Researcher: A helical surface where small alanines sit among larger nonpolar and acidic side chains poses a chemical problem: how can a binder cover the greasy parts without burying charges unpaired? Our site is on the chemotaxis protein CheY from Sphingobium.

The target sequence is: MAELPRILLVEDDSRVAARIADMLEEADYAVDGPYATLADGMAALATRFPAGAVLDLALRGSDAGLLADDLDAYGIPYVFCSGAARHAVTGTHPHTPVLTKPDGIRDIIGTLDRLMH

The starting minibinder, of 93 residues, is: MENLSKKEEEDLEEILDFKAGIRKEIKRIRESEKKDEEELRELREKAKAMDIFIYLYIKSPELREILFNFFKENKDDLEKLAEFVRELWERLQ

Here is the predicted structure of the unmutated complex.
Amino acid sequence: MAELPRILLVEDDSRVAARIADMLEEADYAVDGPYATLADGMAALATRFPAGAVLDLALRGSDAGLLADDLDAYGIPYVFCSGAARHAVTGTHPHTPVLTKPDGIRDIIGTLDRLMH
Amino acid sequence: MENLSKKEEEDLEEILDFKAGIRKEIKRIRESEKKDEEELRELREKAKAMDIFIYLYIKSPELREILFNFFKENKDDLEKLAEFVRELWERLQ
């Protein structure tokens, strides 16, 4: 059987993370994570490159920008998830889609599909 | 995640600045018309080793002095930095 494309999921809200993971799995993506911290997400990325990623903008004690910079450099497509409409990191990554929690999460699969094709 | 002293934060910033230089070089190679795929693959592997270096620095307070001292003494030799990290990571697994 072919392996499912893997999506790195970095989100510190366990209920949101579980919801996103379920959506990804229902759409035939494998989930790498969820990881609650920037450091854990960076280690996961270093271990195995994913096909795409979903990054929470409000990671505890960390700025998602460092991980986004890595994904940009590696050429890995990704989206941000945010509880707020504006965040400093979106100013430095203006072309990266931002999906607003909780309602915008419904668009994760369609958005990832477009970015990965 | 872990509390870093002010000095440890400054030291981490130095490591992160070094990593940003590697990111810039990866992007340059990726966007060039004469993209050298072997050069890109090799540099990506070294960047991944430095991500593990940063992870260990953040997560392992007992290793911070050793890691930073090794970085400072070897920052001009990325291959040696990457080898050190890979060996250390293997032992910690």

Modeller: Nothing here is measured in a lab; structures and outcomes alike are computed. Each mutant is made from, and compared with, the best design so far, called the parent. The starting binder cannot be placed reliably on CheY, so its contacts are unknown.

Researcher: Does the R30E mutant, altered in the binder's helix 1, lose affinity?

Modeller: Yes, predicted affinity is lost. The charge is reversed, but without a dependable pose the cause is unclear.

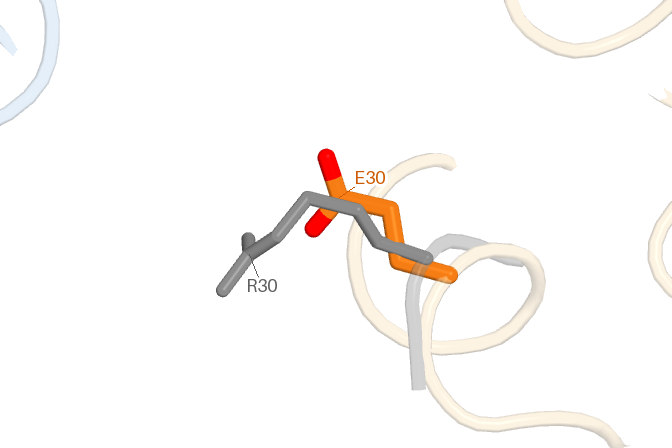
R30E, with the old side chain gray and the new one orange; target residues, blue in close-ups, are too distant to appear here. In every panel, a dashed line is a polar contact in that particular model; only those that persist from model to model count as bonds in the text.

Researcher: Does I52V, in helix 2, raise, lower or preserve binding?

Modeller: It lowers predicted binding. Valine is a carbon shorter, but no trustworthy interface shows why that matters.

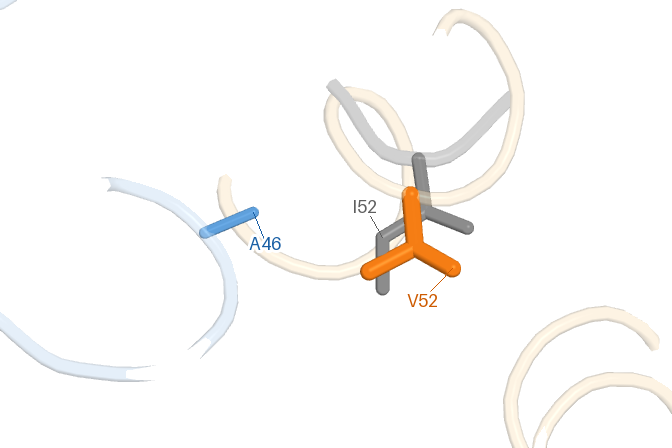
I52V beside target A46.

Researcher: Does R30Y, with R44S in helix 2, give better affinity than the parent has?

Modeller: No, poorer predicted affinity. Two positive charges go together and the placement stays uncertain, so neither can be singled out.

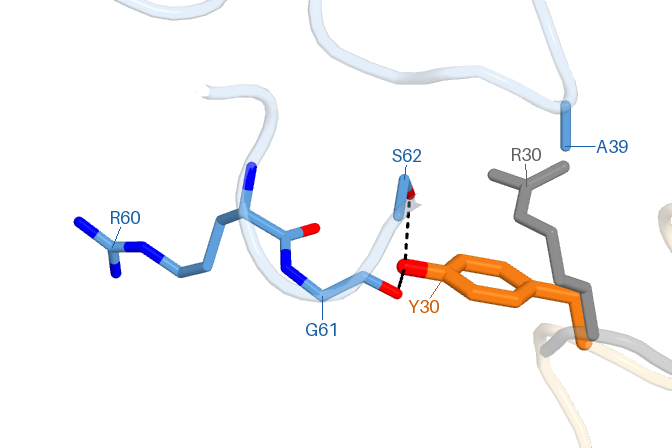
R30Y with target A39, R60, G61 and S62.

Researcher: Is the K48Y mutant, in helix 2, predicted to be the better binder?

Modeller: No, predicted worse. An aromatic ring replaces a flexible cation, and no clear pose emerges to explain the loss.

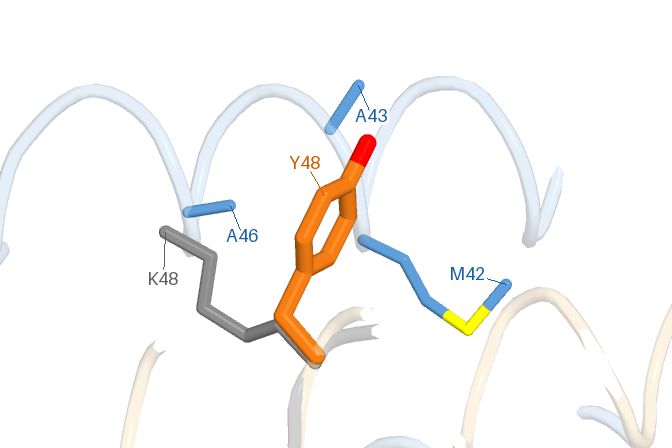
K48Y with target M42, A43 and A46.

Researcher: Following Y55L, further along helix 2, how does the binder compare with the parent?

Modeller: It is predicted to bind worse. Leucine lacks the ring and hydroxyl, but its contacts are unresolved.

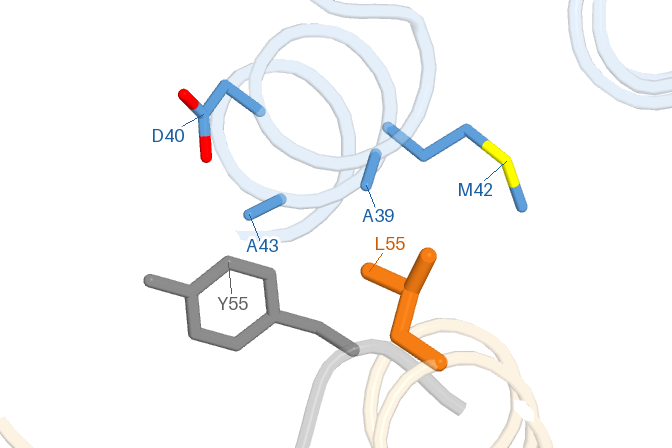
Y55L with target A39, D40, M42 and A43.

Researcher: Does the mutant with I58V and K59R, both in helix 2, lose affinity?

Modeller: Yes, computed affinity falls. Both substitutions are conservative, and there is no reliable complex to interpret.

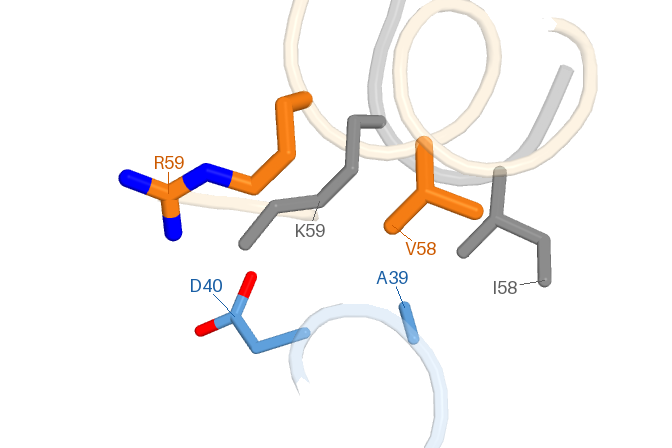
I58V and K59R with target A39 and D40.

Researcher: Tell me whether R30P with Y55L raises, lowers or preserves binding.

Modeller: The pair lowers predicted binding, with placement still uncertain. Proline could disturb helix 1, but Y55L is already unfavorable alone.

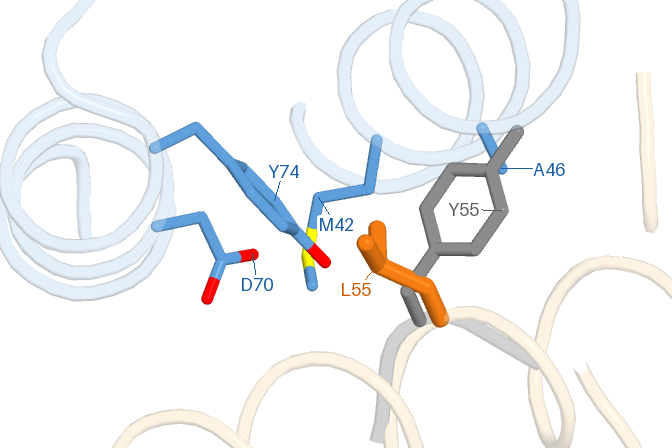
Y55L with target M42, A46, D70 and Y74.

Researcher: Does D51R, in helix 2, give better affinity than the parent has?

Modeller: No, poorer modelled affinity. This charge reversal yields no credible pose to explain it, and the starting design remains the parent.

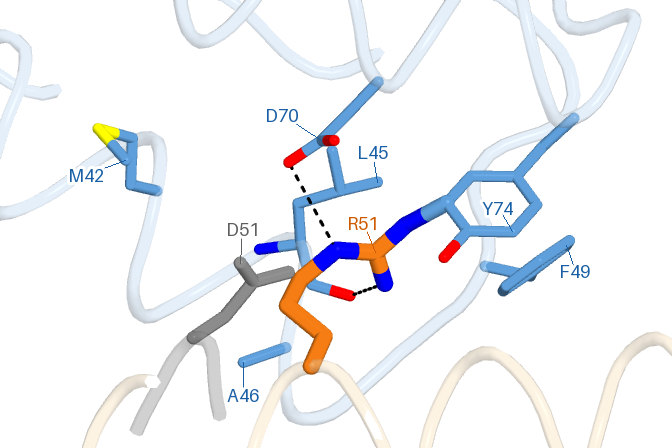
D51R with target residues including M42, D70 and Y74.

Researcher: Is the mutant with R44I and I52L, both in helix 2, the better binder?

Modeller: Yes, predicted far better, and it becomes the parent. The binder now has a defined position, with I44 against target Y74 and L52 on target A43 and A46. Isoleucine plausibly suits the aromatic ring, while leucine's different branching may fit the shallow alanine surface. They arrive together, so neither gets sole credit.

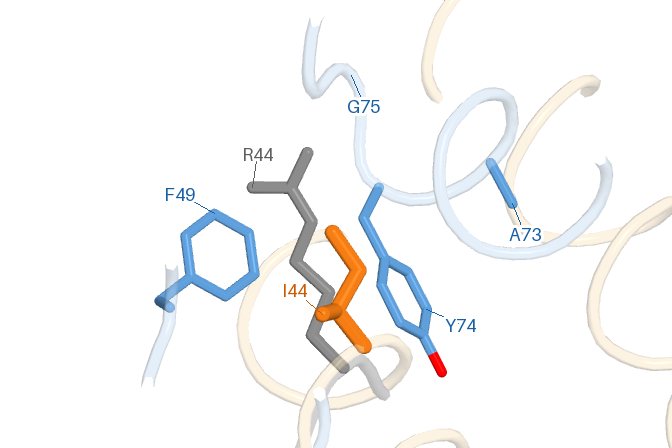
R44I with target F49, A73, Y74 and G75.

Researcher: Following L16V and R30W in helix 1, how does binding compare with this parent's?

Modeller: In the parent, L16 grazes target L66, and R30 hydrogen-bonds to the backbone of target A73 and Y74. The mutant is predicted to bind far worse, with no reliable placement. Bulky tryptophan may fail to reproduce those bonds, though shortening L16 could contribute.

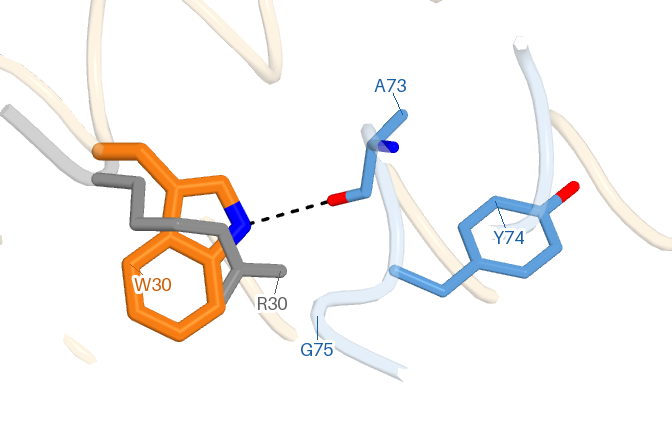
R30W with target A73, Y74 and G75.

Researcher: Does combining D51R and I54V, in helix 2, cost affinity?

Modeller: Both old residues rest on target M42; D51 also hydrogen-bonds to target Y74 and lies near the like charge of target D70. Yes, predicted affinity drops sharply, and the pose becomes uncertain. Arginine might seem a cure for that repulsion, but its bulk or the loss of aspartate's hydrogen bond may outweigh any benefit. The share due to I54V is unknown.

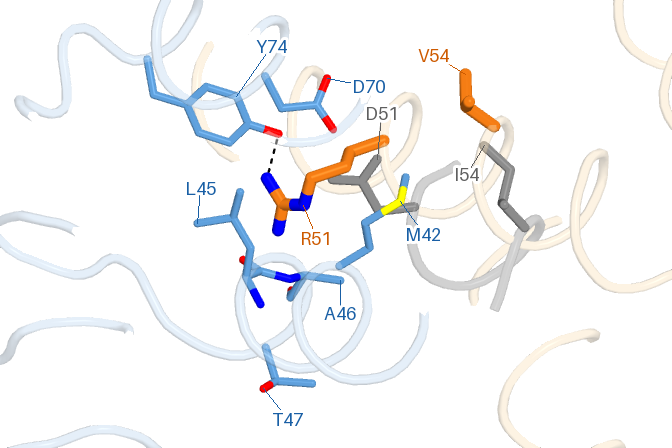
D51R and I54V with target residues including M42, D70 and Y74.

Researcher: Does R23E in helix 1, together with I44V, raise, lower or preserve binding?

Modeller: R23 lies against target D69, D70 and A73, forming a salt bridge with D70, while I44 touches target Y74. The pair greatly lowers predicted binding and leaves no dependable pose. Glutamate is probably repelled by those acids, and valine may cover the ring less well.

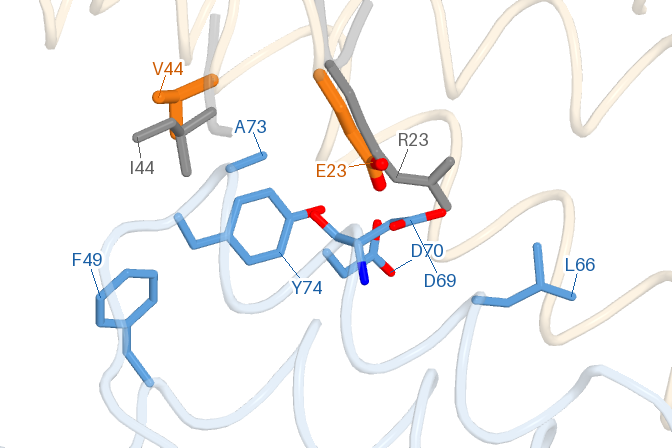
R23E and I44V with target residues including D69, D70, A73 and Y74.

Researcher: Do M1L, in the opening loop, and R30K give better affinity than the parent has?

Modeller: M1 only brushes target L38, R60 and D63, and R30 bonds to the target backbone at A73 and Y74. No, predicted affinity is about equal, so the parent stays. L1 meets target T37, K30 hydrogen-bonds to the backbone of target D72 and A73, and R23 loses its packing against target D70. Lysine apparently serves as another long, positive donor.

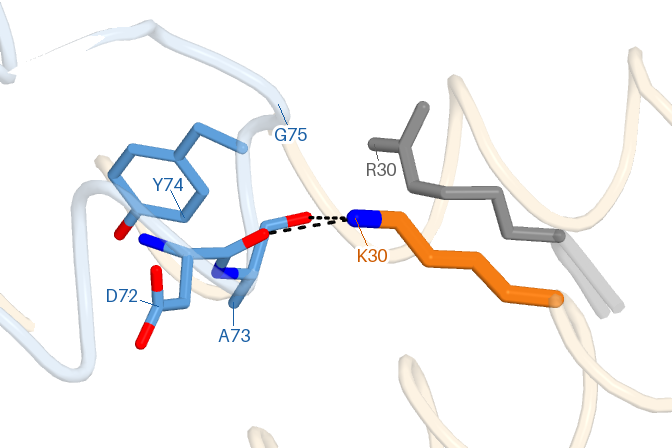
R30K with target D72, A73, Y74 and G75.

Researcher: Is the mutant with K48Q and, in helix 4, W89F the better binder?

Modeller: K48 lies across target A46, F49 and Y74, and W89 touches target T47. No, it is predicted comparable and is not kept. Q48 retains target A46 and F49 and hydrogen-bonds to the backbone of target L45, while F89 makes no lasting contact. I44 gains target F49, but binder K19 loses its hydrogen bond to target Y74. Gains and losses may cancel.

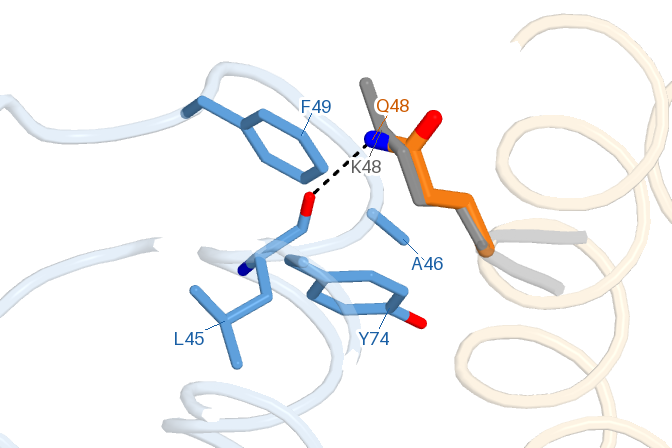
K48Q with target L45, A46, F49 and Y74.

Researcher: Following I54S, how does the binder compare with the parent?

Modeller: I54 sits against target M42. The mutant is expected to bind worse. Serine hardly reaches the methionine, and K19 loses its bond to target Y74. A small polar group probably leaves this greasy spot poorly covered.

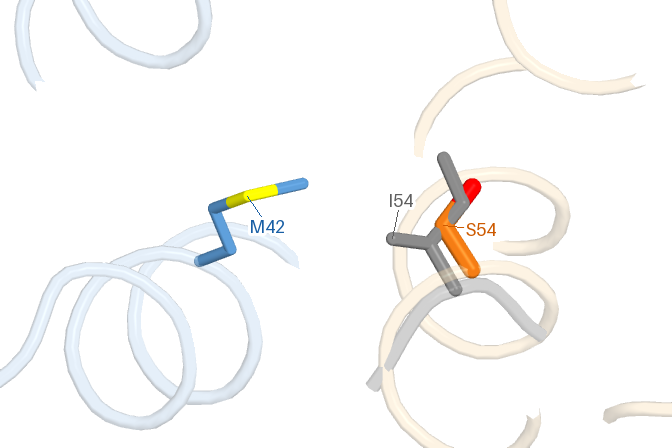
I54S beside target M42.

Researcher: Does the I44Q mutant lose affinity?

Modeller: I44 leans on target Y74. Yes, predicted affinity is lost. Glutamine contacts target F49 instead. Binder I26 and R30 gain packing against target Y74, but K48 loses its own, K19 loses its bond to that tyrosine, and D51 no longer rests on target M42. A nonpolar residue at 44 seems to help seat the surrounding interface.

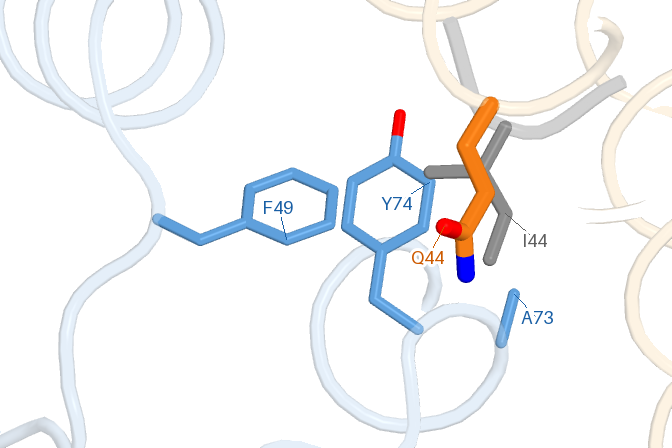
I44Q with target F49, A73 and Y74.

Researcher: Do A47P and L52I, in helix 2, raise, lower or preserve binding?

Modeller: A47 touches target Y74, and L52 covers target A43 and A46. They lower predicted binding steeply, and the binder can no longer be placed with confidence. Proline may distort the helix, and isoleucine restores the starting side chain, which may fit less well. Either or both could be responsible.

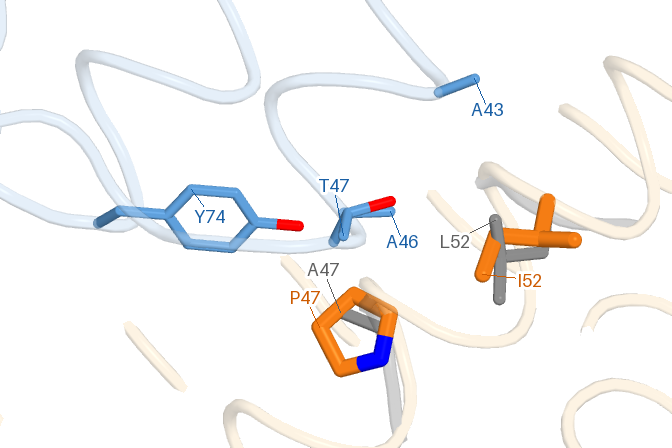
A47P and L52I with target A43, A46, T47 and Y74.

Researcher: Does R30M give better affinity than the parent has?

Modeller: R30 donates hydrogen bonds to the backbone of target A73 and Y74. No, computed affinity is poorer. Methionine merely skims target A73, Y74 and G75. Its side chain is long but cannot donate such bonds, which, given the tolerance of lysine, suggests that length alone is insufficient.

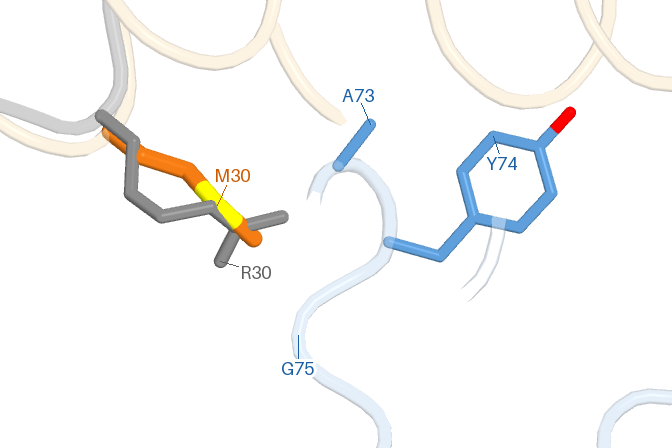
R30M with target A73, Y74 and G75.

Researcher: Is the Y55S mutant predicted to be the better binder?

Modeller: Y55 lies over target A39, D40 and A43. Yes, predicted better, and the substitution is kept. Serine touches target A39 and hydrogen-bonds to its backbone, while L16 now settles against target L66 and W89 reaches target A43. A small hydroxyl-bearing residue may allow a closer fit. Leucine offers neither feature, although its loss comes in a different parent.

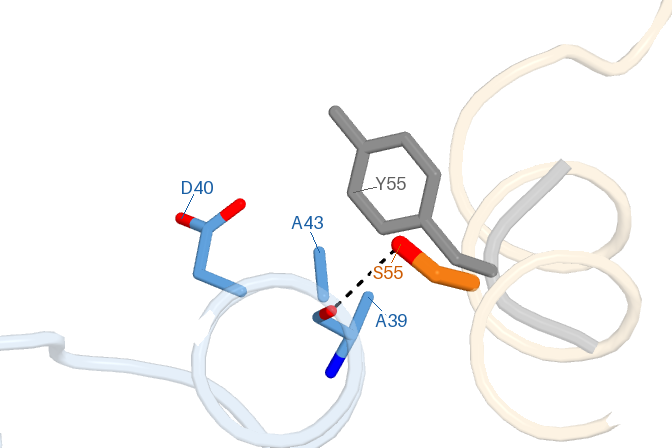
Y55S with target A39, D40 and A43.

Researcher: Which design is best overall?

Modeller: The one carrying R44I, I52L and Y55S, which has a confidently modelled interface and is predicted to bind far better than the start.

Its sequence is: MENLSKKEEEDLEEILDFKAGIRKEIKRIRESEKKDEEELRELIEKAKAMDLFISLYIKSPELREILFNFFKENKDDLEKLAEFVRELWERLQ

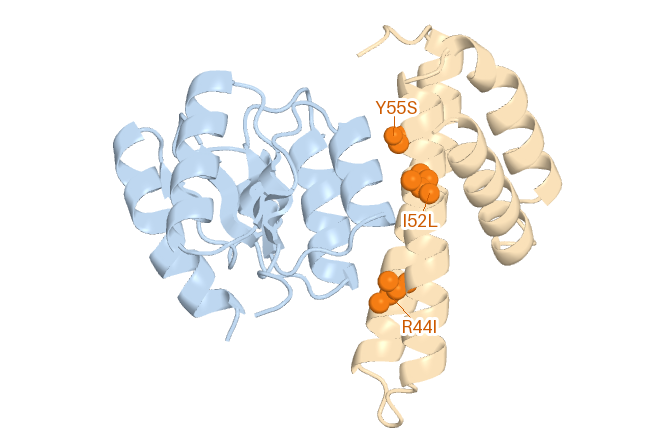
The whole final complex, with the target pale blue, the binder pale orange and side chains that differ from the start as orange spheres.

Researcher: What does this target want from a binder?

Modeller: The predictions favor nonpolar side chains along binder helix 2: I44 on target Y74, L52 on target A43 and A46, and I54 on target M42. Single substitutions support positions 44 and 54, whereas leucine at 52 is gained or lost only in pairs. At 55, a small serine that bonds to the backbone of target A39 is preferred to tyrosine.

Target Y74 is a hub, also contacted by binder A47 and K48 and hydrogen-bonded by K19, D51 and the backbone of A47. Positive side chains meet the acids, with K19 and R23 pairing with target D70 and K59 with target D40. Position 30 favors a long donor, arginine or apparently lysine, for the target backbone around A73. Binder L16, I26, I58 and W89 add packing, though positions 48 and 89 tolerate a joint change.

The predictions argue against glutamine at 44, serine at 54 and methionine at 30. With less certainty, since the evidence at this interface comes from paired substitutions, they also advise avoiding proline within a contact helix, an acid at 23, a bulky ring at 30 and arginine in place of the hydrogen-bonding D51.